The starting design is an antibody Fv, made of heavy-chain (HC) and light-chain (LC) variable domains, set against an excisionase family DNA-binding protein from Agathobaculum. All structures and binding effects here are predicted by computation, and none has been measured in a laboratory.

Target: MKTQITITNSTTLNDLPDVLTVATLAAYLHTTRQNICKMLIAGEIRSVKVGRSYRVPKVFLQEFLKGSSQQPA

Starting design: VH: QVQLQESGAEVMKPGASVKISCKATGYSVTDYFMEWVKQRPGHGLEWIGEIFVGFGMEYYNEKFKGKATFTADTSSNTAYMQLSSLTSEDSAVYYCAREEDGNYYWGQGTTLTVSS VL: DIELTQSPATLSVTPGDSVSLSCRASQSVLNVLHWYQQKSHESPRLLIKYASELLSGIPSRFSGSGSGTDFTLSINSVETEDFGMYFCQQGLDQNFTFGGGTKLEIK

Predicted complex (target, then binder):
């Protein structure tokens, strides 16, 4: 399953809210909400679980993006 | 093929609770988000929230927190939504829908009437 | 919450006319804007996802455009089966919201 979005020239991390949810992450990373859920549960993207929902501070998305462009420590 | 069968119409009194079922066929209810949507004449469609049983995730529209509660029974492959403290504002058609990458498989709708 | 405002509320047209339906978001939803059709006594049916992606099985007379806050659903040469309600929905913010709808009716 693939989430398709059109990213404008100006779409950047700065255009996103400070705290992200599964829907927003899926749209930004061009993937499905199901895949984001898998990644959050596996710890591939660091998150905060509030009850039965996940929240991802933008800084944790930044960590993921830096790790994706570099070899993990 | 994917099908969602909702429970039949309900007539309830104010203050009661009701549990609407959504039986899935053609896939496991644990594998996809199940959406719940409210529709009243003149008010359009309102997203109530969703559940992803397999990952233990739930998201509720702020308007429906405390009103709606989602559960599922994996042995019967059935999702449920309970609505509590019913008022006339809860009279509506309620849909379940499976979402997969923007594609939706909708139940037939459950009409709830809350008589004053 | 992101509000979606649809206009006009009602379009009265003759089959064969071409129409455009508007959906405006209170803040950017990128392209994560979907269009549904709903006929009387039926469940909604998805027509277009992500602003412009036409679903399989939907007639090519339907098209969508826009991004950010302003979106349009166009129907070239309306057919009698096209009459009904049309809703837009945003899926960027987790608290998904729908527009109030546009009724397409026969003149």

Numbering runs sequentially along each chain rather than following an antibody scheme. Binder residues are marked HC or LC, and unmarked residues belong to the target.

HC Glu35, Glu50 and Glu99 surround the target's Arg33 with salt bridges, while HC Phe33 and LC Phe96 lie against it. CDR-H2 covers the helix bearing Cys37, Lys38 and Ile41 and reaches the stretch from Arg52 to Tyr54. The light chain meets the target between Thr21 and Ala27. Each design below is built on and compared with the template, meaning the best design so far.

Is combining HC F52Y, HC E100Y and LC G91N expected to increase affinity for the target? HC Phe52 rests on Gln34, HC Glu100 has no stable contact, and LC Gly91 grazes Ala23.

Prediction: No; essentially no change is expected, and the template stays. HC Tyr52 and LC Asn91 keep the old contacts, and HC Tyr100 reaches Thr32. That gain may be offset elsewhere, as HC Tyr59 leaves Val22 and LC Gln94 loses its hydrogen bond to Ala23.

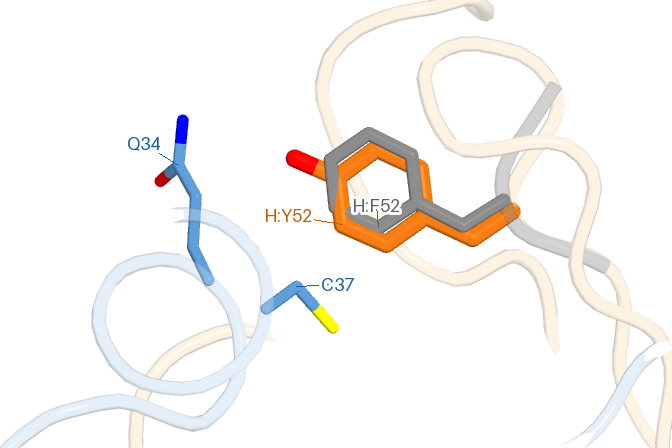
HC F52Y beside Gln34 and Cys37, with the old side chain gray, the new one orange and target residues blue. Each close-up shows one of several predicted models, with close polar atoms joined by dashes; the text goes by what most predictions agree on, which may be fewer bonds.

Is it true that HC S28N, HC F33W and LC Q94S would leave binding unaffected? HC Ser28 has no lasting contact, and HC Phe33 lies against Arg33 and Cys37. LC Gln94 touches Thr21 and hydrogen-bonds to the Ala23 backbone.

Prediction: No, binding would drop, so the template is kept. The complex cannot be modelled reliably. Tryptophan may crowd the space beside Arg33, or serine may be too short to replace glutamine.

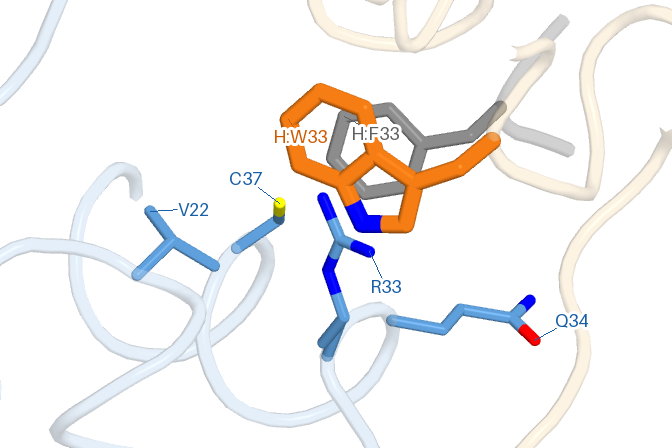
HC F33W near Val22, Arg33, Gln34 and Cys37.

Does LC F96L make the Fv a weaker binder? LC Phe96, in CDR-L3, sits against Ala23 and Arg33.

Prediction: Yes, weaker, and the substitution is dropped. Leucine holds neither contact, and the HC Tyr59 contact with Val22 and the LC Gln94 hydrogen bond also disappear. A flat aromatic ring probably fills this space and lies along arginine better than a smaller, branched side chain.

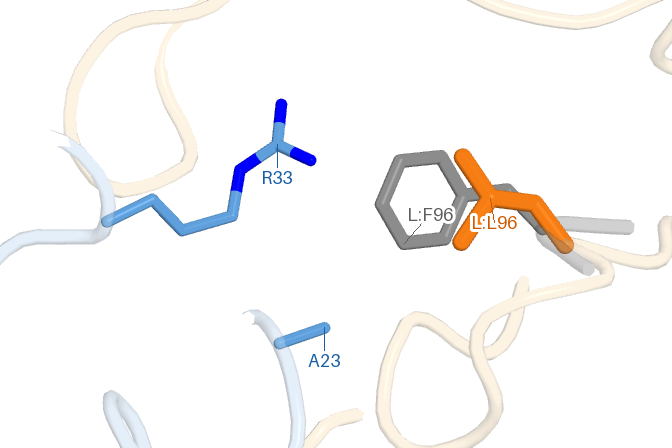
LC F96L with Ala23 and Arg33.

Would LC L92I with LC F96Y help or hurt the interaction? The LC Leu92 backbone hydrogen-bonds to Thr24, and LC Phe96 contacts Ala23 and Arg33.

Prediction: Hurt, so neither is kept. The old contacts survive, LC Ile92 adds packing on Thr24, and LC Tyr96 adds a hydrogen bond to Arg33. However, HC Tyr59 and LC Gln94 lose their hydrogen bonds to the backbones of Tyr54 and Ala23, which may outweigh the local gains.

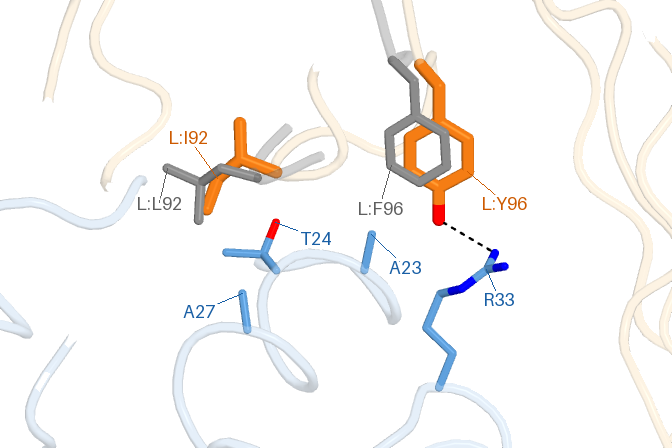
LC L92I and LC F96Y among Ala23, Thr24, Ala27 and Arg33.

Does the design with HC D101N and LC Y50F hold the target more tightly? HC Asp101 leans on Thr32, while LC Tyr50 makes no consistent contact.

Prediction: Seemingly not; its grip stays similar, and the template stands. HC Asn101 still meets Thr32 and LC Phe50 remains unengaged, though HC Tyr59 slips off Val22. The contact with Thr32 apparently needs no negative charge.

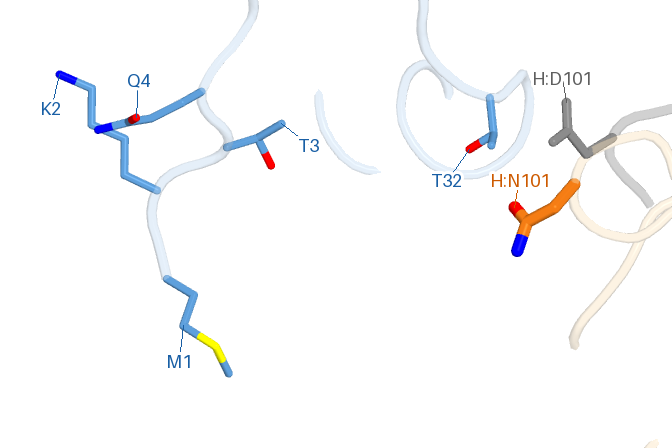
HC D101N with Thr32 and the target's N-terminal Met1 to Gln4.

Are HC F55K, HC E58Y and LC Q94K expected to raise affinity? HC Phe55 covers Cys37, Lys38 and Ile41. HC Glu58 binds Arg52 through packing, a backbone hydrogen bond and a salt bridge, and LC Gln94 engages Thr21 and Ala23.

Prediction: No; a large decrease is expected, and all three are discarded. No dependable binding arrangement emerges. Removing an acid and adding two lysines probably suits this basic surface poorly, as does stripping the ring from a largely hydrophobic patch.

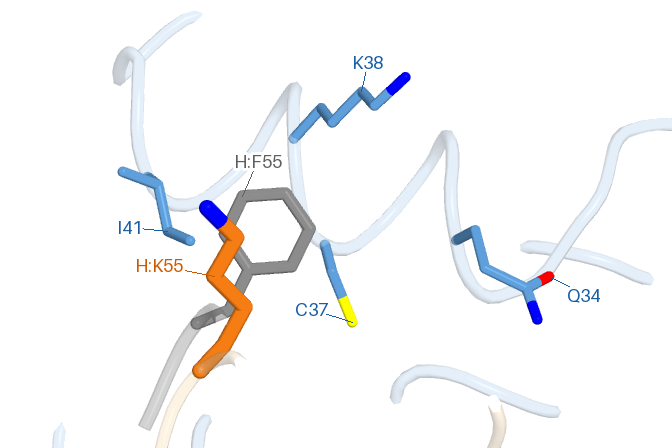
HC F55K facing Gln34, Cys37, Lys38 and Ile41.

Is it true that HC G56D and HC G102A would make no difference to binding? HC Gly56, in CDR-H2, only brushes Lys49 and Arg52, and HC Gly102 has no stable contact.

Prediction: No, binding would rise, and this design becomes the template. HC Asp56 forms a salt bridge with Arg52, while HC Ala102 stays unengaged and HC Tyr59 leaves Val22. The new charge pair is the likelier cause, although the alanine is not tested separately.

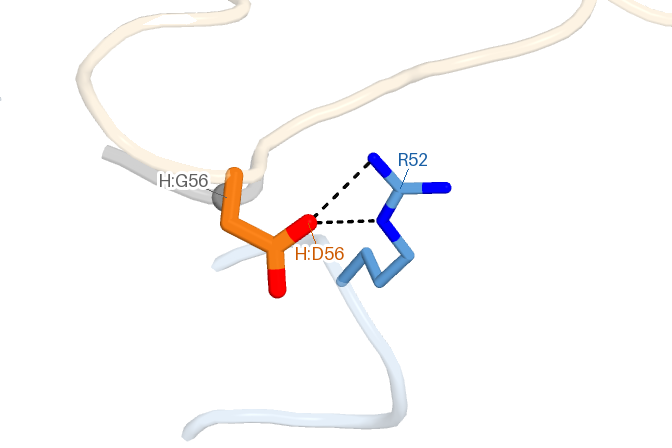
HC G56D next to Arg52.

Do LC G91Y and LC L92P weaken binding? LC Gly91 skims Ala23, and LC Leu92 now both packs against Thr24 and hydrogen-bonds to it through the backbone.

Prediction: Yes, binding is much weaker, and the template is retained. The model finds no reliable placement. Proline lacks a backbone NH and restricts loop shape, so it may disrupt the approach to Thr24. The bulk of tyrosine could add strain.

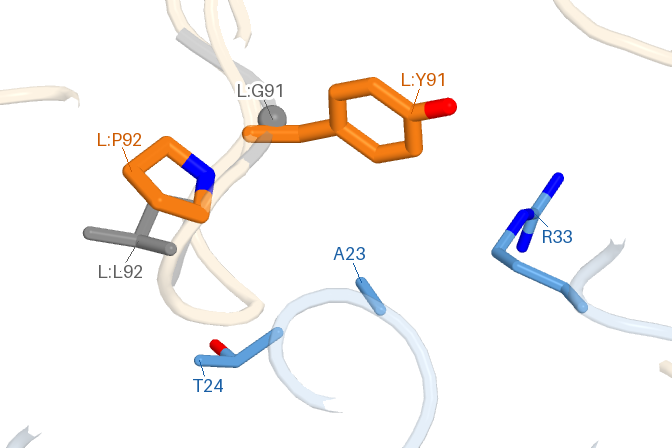
LC L92P and LC G91Y near Ala23, Thr24 and Arg33.

Would LC L92Y help or hurt? The leucine it replaces contacts Thr24 through packing and a backbone hydrogen bond.

Prediction: Help, making this the new template. LC Tyr92 keeps those contacts, adds a backbone-to-backbone hydrogen bond with Thr24 and extends to Ala27. HC Glu58 also gains a backbone hydrogen bond to Ser53. The gain belongs to this single substitution, probably because the broad ring covers more of the helix while the backbone stays free to bond.

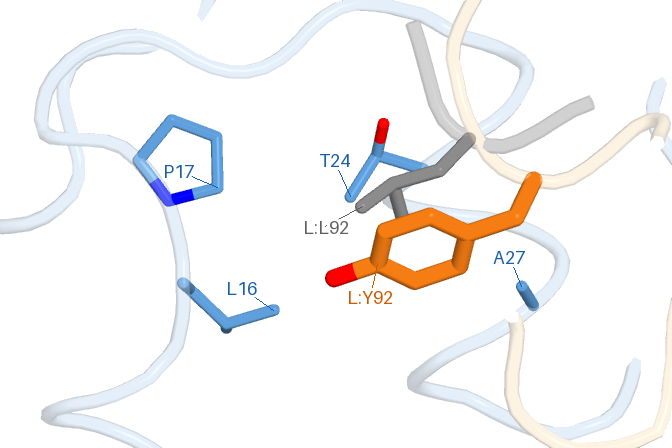
LC L92Y with Leu16, Pro17, Thr24 and Ala27.

Does the design carrying HC D31Y and HC F52S grip more tightly? The HC Asp31 backbone hydrogen-bonds to Gln34, on which HC Phe52 also rests.

Prediction: Seemingly not; the grip is about the same, and so is the template. HC Tyr31 only grazes Gln34, HC Ser52 loses touch, and HC Glu58 gives up its bond to Ser53. HC Phe55 picks up a contact with Gln34, perhaps compensating.

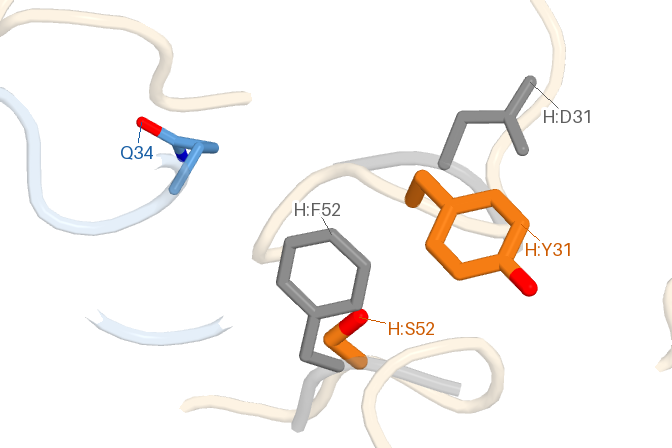
HC D31Y and HC F52S around Gln34.

Are HC Y32R, HC E99L and LC Y92I expected to increase affinity? HC Tyr32 brushes Gln34, HC Glu99 forms a salt bridge with Arg33, and LC Tyr92 engages Thr24 and Ala27.

Prediction: No; a large decrease is expected, and none is adopted. HC Arg32 settles on Gln34 and HC Phe52 reaches Cys37, but HC Leu99 cannot pair with the charge of Arg33. LC Ile92 loses one hydrogen bond to Thr24, and both it and LC Leu30 miss Ala27. Weakening two anchors at once probably explains the drop.

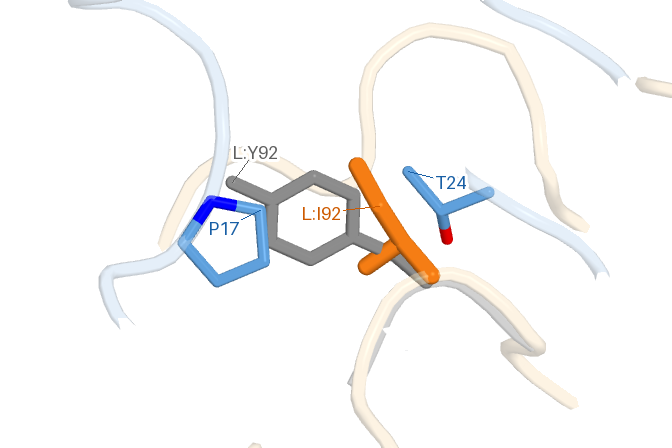
LC Y92I near Pro17 and Thr24, with the old binder laid onto the new pose.

Is it true that HC Y59F and LC G91Y would leave binding as it is? HC Tyr59 lies on Ser53 and hydrogen-bonds to the Tyr54 backbone, while LC Gly91 is in marginal contact with Ala23.

Prediction: No, binding would drop, so the template stays. HC Phe59 keeps Ser53 but loses the hydrogen bond, and LC Tyr91 merely skims Ala23 and Arg33. Elsewhere, contacts with Lys49 and His30 appear as others with Gln34 and Ser53 vanish. The cost may come from giving up a bond without adding packing, or from bulk at LC position 91.

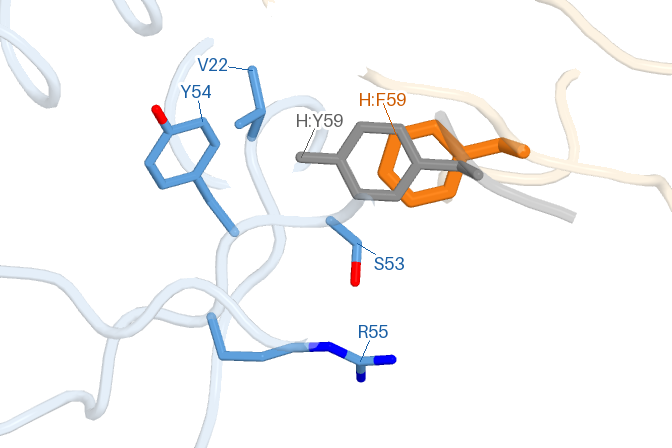
HC Y59F beside Val22, Ser53, Tyr54 and Arg55.

Do HC Y59W, LC N31R and LC N95D make a weaker binder? HC Tyr59 contacts Ser53 and the Tyr54 backbone, and neither LC asparagine has a lasting contact.

Prediction: No, a stronger one, which becomes the template. HC Trp59 also forgoes the Tyr54 hydrogen bond, but spreads across Thr21, Ser53 and Arg55. LC Arg31 just brushes His30, and LC Asp95 is unengaged. The wider ring plausibly repays the lost bond, though the three substitutions cannot be credited separately.

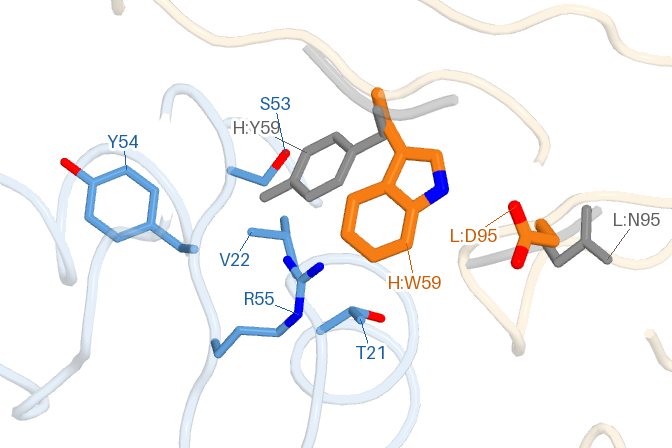
HC Y59W and LC N95D with Thr21, Val22, Ser53, Tyr54 and Arg55.

Would HC F33H, HC E35Y and LC G91R help or hurt? HC Phe33 now touches Arg33, Gln34 and Cys37, HC Glu35 pairs with Arg33, and LC Gly91 grazes Ala23.

Prediction: Hurt, and badly; the template is unchanged. No trustworthy complex is obtained. Removing an acidic partner of Arg33 while adding an arginine nearby probably spoils the charge balance, and histidine offers less hydrophobic packing than phenylalanine.

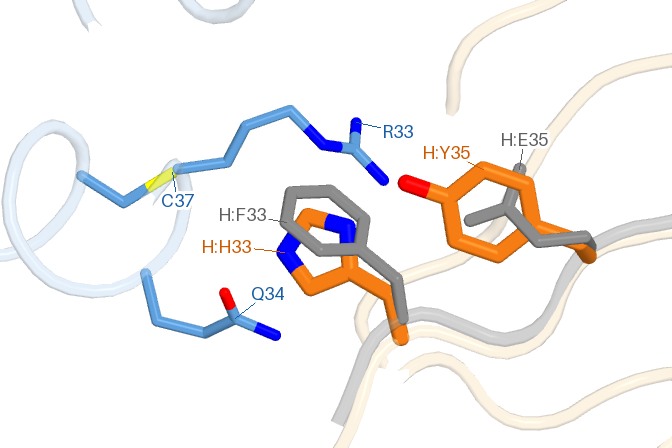
HC F33H and HC E35Y near Arg33, Gln34 and Cys37, with the variant laid onto the earlier design's pose.

Does the design with LC G91A and LC F96Y hold on more tightly? LC Gly91 lightly touches Ala23, and LC Phe96 sits against Ala23 and Arg33.

Prediction: Seemingly not; its grip loosens, and neither is kept. LC Ala91 adds no contact. LC Tyr96 packs against Arg33 and hydrogen-bonds to it but leaves Ala23, and HC Glu58 loses its bond to Ser53. Once more, the extra hydroxyl may come at the expense of the surrounding fit.

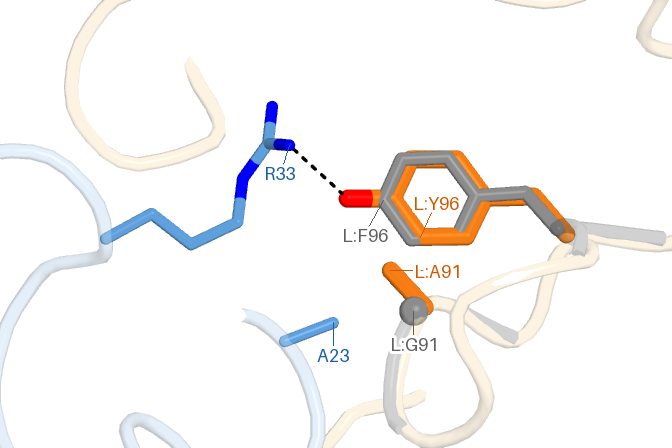
LC F96Y and LC G91A with Ala23 and Arg33.

Are HC F33W, LC L30N and LC G91N expected to improve affinity? HC Phe33 spans Arg33, Gln34 and Cys37, LC Leu30 rests on Ala27, and LC Gly91 skims Ala23.

Prediction: No; a large decrease is expected, and the template remains. The binder's position cannot be modelled with confidence. LC G91N appeared earlier in a neutral design, so suspicion falls more on crowding by tryptophan, common to two unreliable complexes, or on losing the hydrophobic leucine.

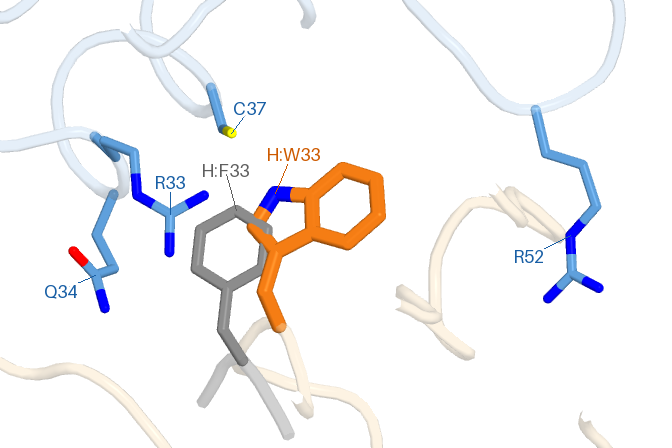
HC F33W near Arg33, Gln34, Cys37 and Arg52, with the variant laid onto the earlier design's pose.

Is it true that HC T30K and HC F52H would leave binding unaffected? HC Thr30 has no stable contact, and HC Phe52 lies on Gln34.

Prediction: Yes, essentially unaffected, so the template is kept. HC Lys30 is unengaged, HC His52 only brushes Gln34, and HC Glu58 loses its bond to Ser53. HC Phe55 again takes up Gln34, which may explain why HC position 52 is so forgiving.

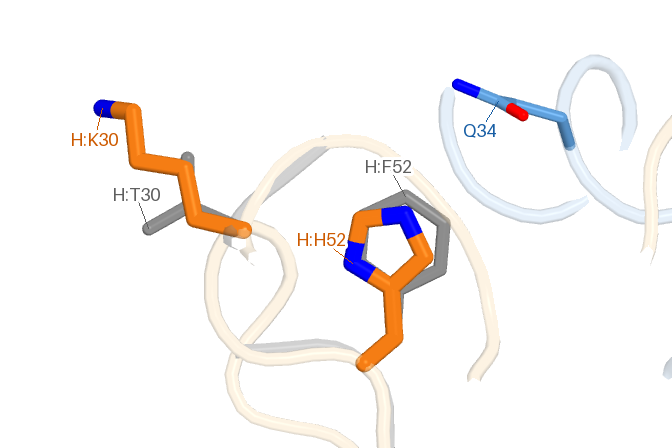
HC F52H and HC T30K shown with Gln34.

Do HC E99T, LC L30F and LC F96Y weaken binding? HC Glu99 pairs with Arg33 and now hydrogen-bonds to Gln34. LC Leu30 touches Ala27, and LC Phe96 meets Ala23 and Arg33.

Prediction: Yes, greatly, and none is carried forward. The binder shifts on the target. HC Thr99 only packs against Gln34, LC Phe30 contacts Asn9 and His30, and LC Tyr96 leaves Ala23 and hydrogen-bonds to Gln34 and the Arg33 backbone. CDR-H2 loses backbone bonds to Lys49 and Ser53. The missing salt bridge to Arg33 is a likely contributor, as with leucine at HC position 99.

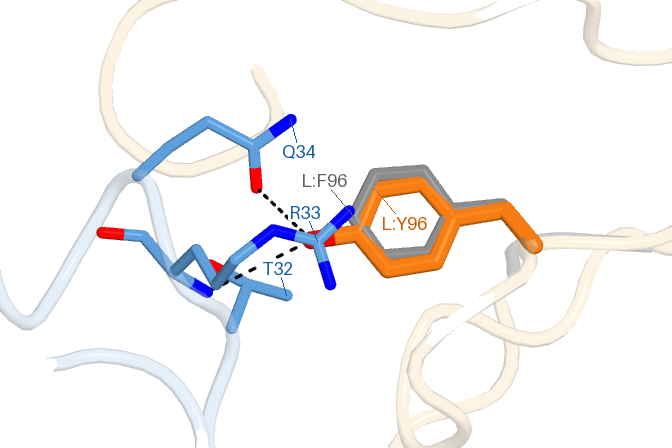
LC F96Y near Thr32, Arg33 and Gln34, with the old binder laid onto the new pose.

The best design overall carries HC G56D, Y59W and G102A with LC N31R, L92Y and N95D. It is predicted to bind far better than the starting design, and its interface is modelled with confidence.

Final design: VH: QVQLQESGAEVMKPGASVKISCKATGYSVTDYFMEWVKQRPGHGLEWIGEIFVGFDMEWYNEKFKGKATFTADTSSNTAYMQLSSLTSEDSAVYYCAREEDANYYWGQGTTLTVSS VL: DIELTQSPATLSVTPGDSVSLSCRASQSVLRVLHWYQQKSHESPRLLIKYASELLSGIPSRFSGSGSGTDFTLSINSVETEDFGMYFCQQGYDQDFTFGGGTKLEIK

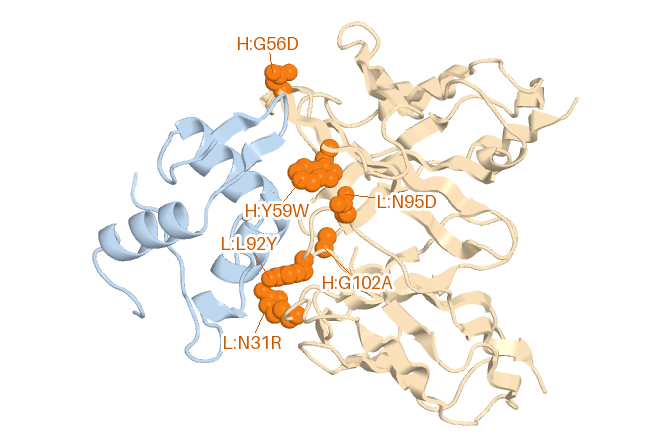
The whole final complex, with the target pale blue, the binder pale orange and the side chains that differ from the start as orange spheres.

The predictions favor a binder that surrounds Arg33 with acids at HC positions 35, 50 and 99, flanked by phenylalanines at HC 33 and LC 96. They favor further acids at HC 56 and 58, facing Lys49 and Arg52, and hydrophobic cover from HC Phe55 and Met57 around Cys37, Ile41 and Tyr54. Broad rings suit two sites: tyrosine at LC 92, which lies over Leu16, Thr24 and Ala27 while its backbone bonds to Thr24, and, less certainly, tryptophan at HC 59 over Thr21, Ser53 and Arg55. LC Leu30 and Gln94 support the light-chain side, while HC 52 tolerates varied side chains.

The predictions disfavor leucine at LC 96. With less certainty, since these changes come in combinations, they also disfavor removing the acids that pair with Arg33 or Arg52, placing lysine at HC 55, replacing HC Phe33, putting proline or isoleucine at LC 92, and putting tyrosine or arginine at LC 91. Tyrosine at LC 96 gains hydrogen bonding, yet every design carrying it is predicted to bind more weakly, so a new contact is best judged by what happens to the rest of the interface.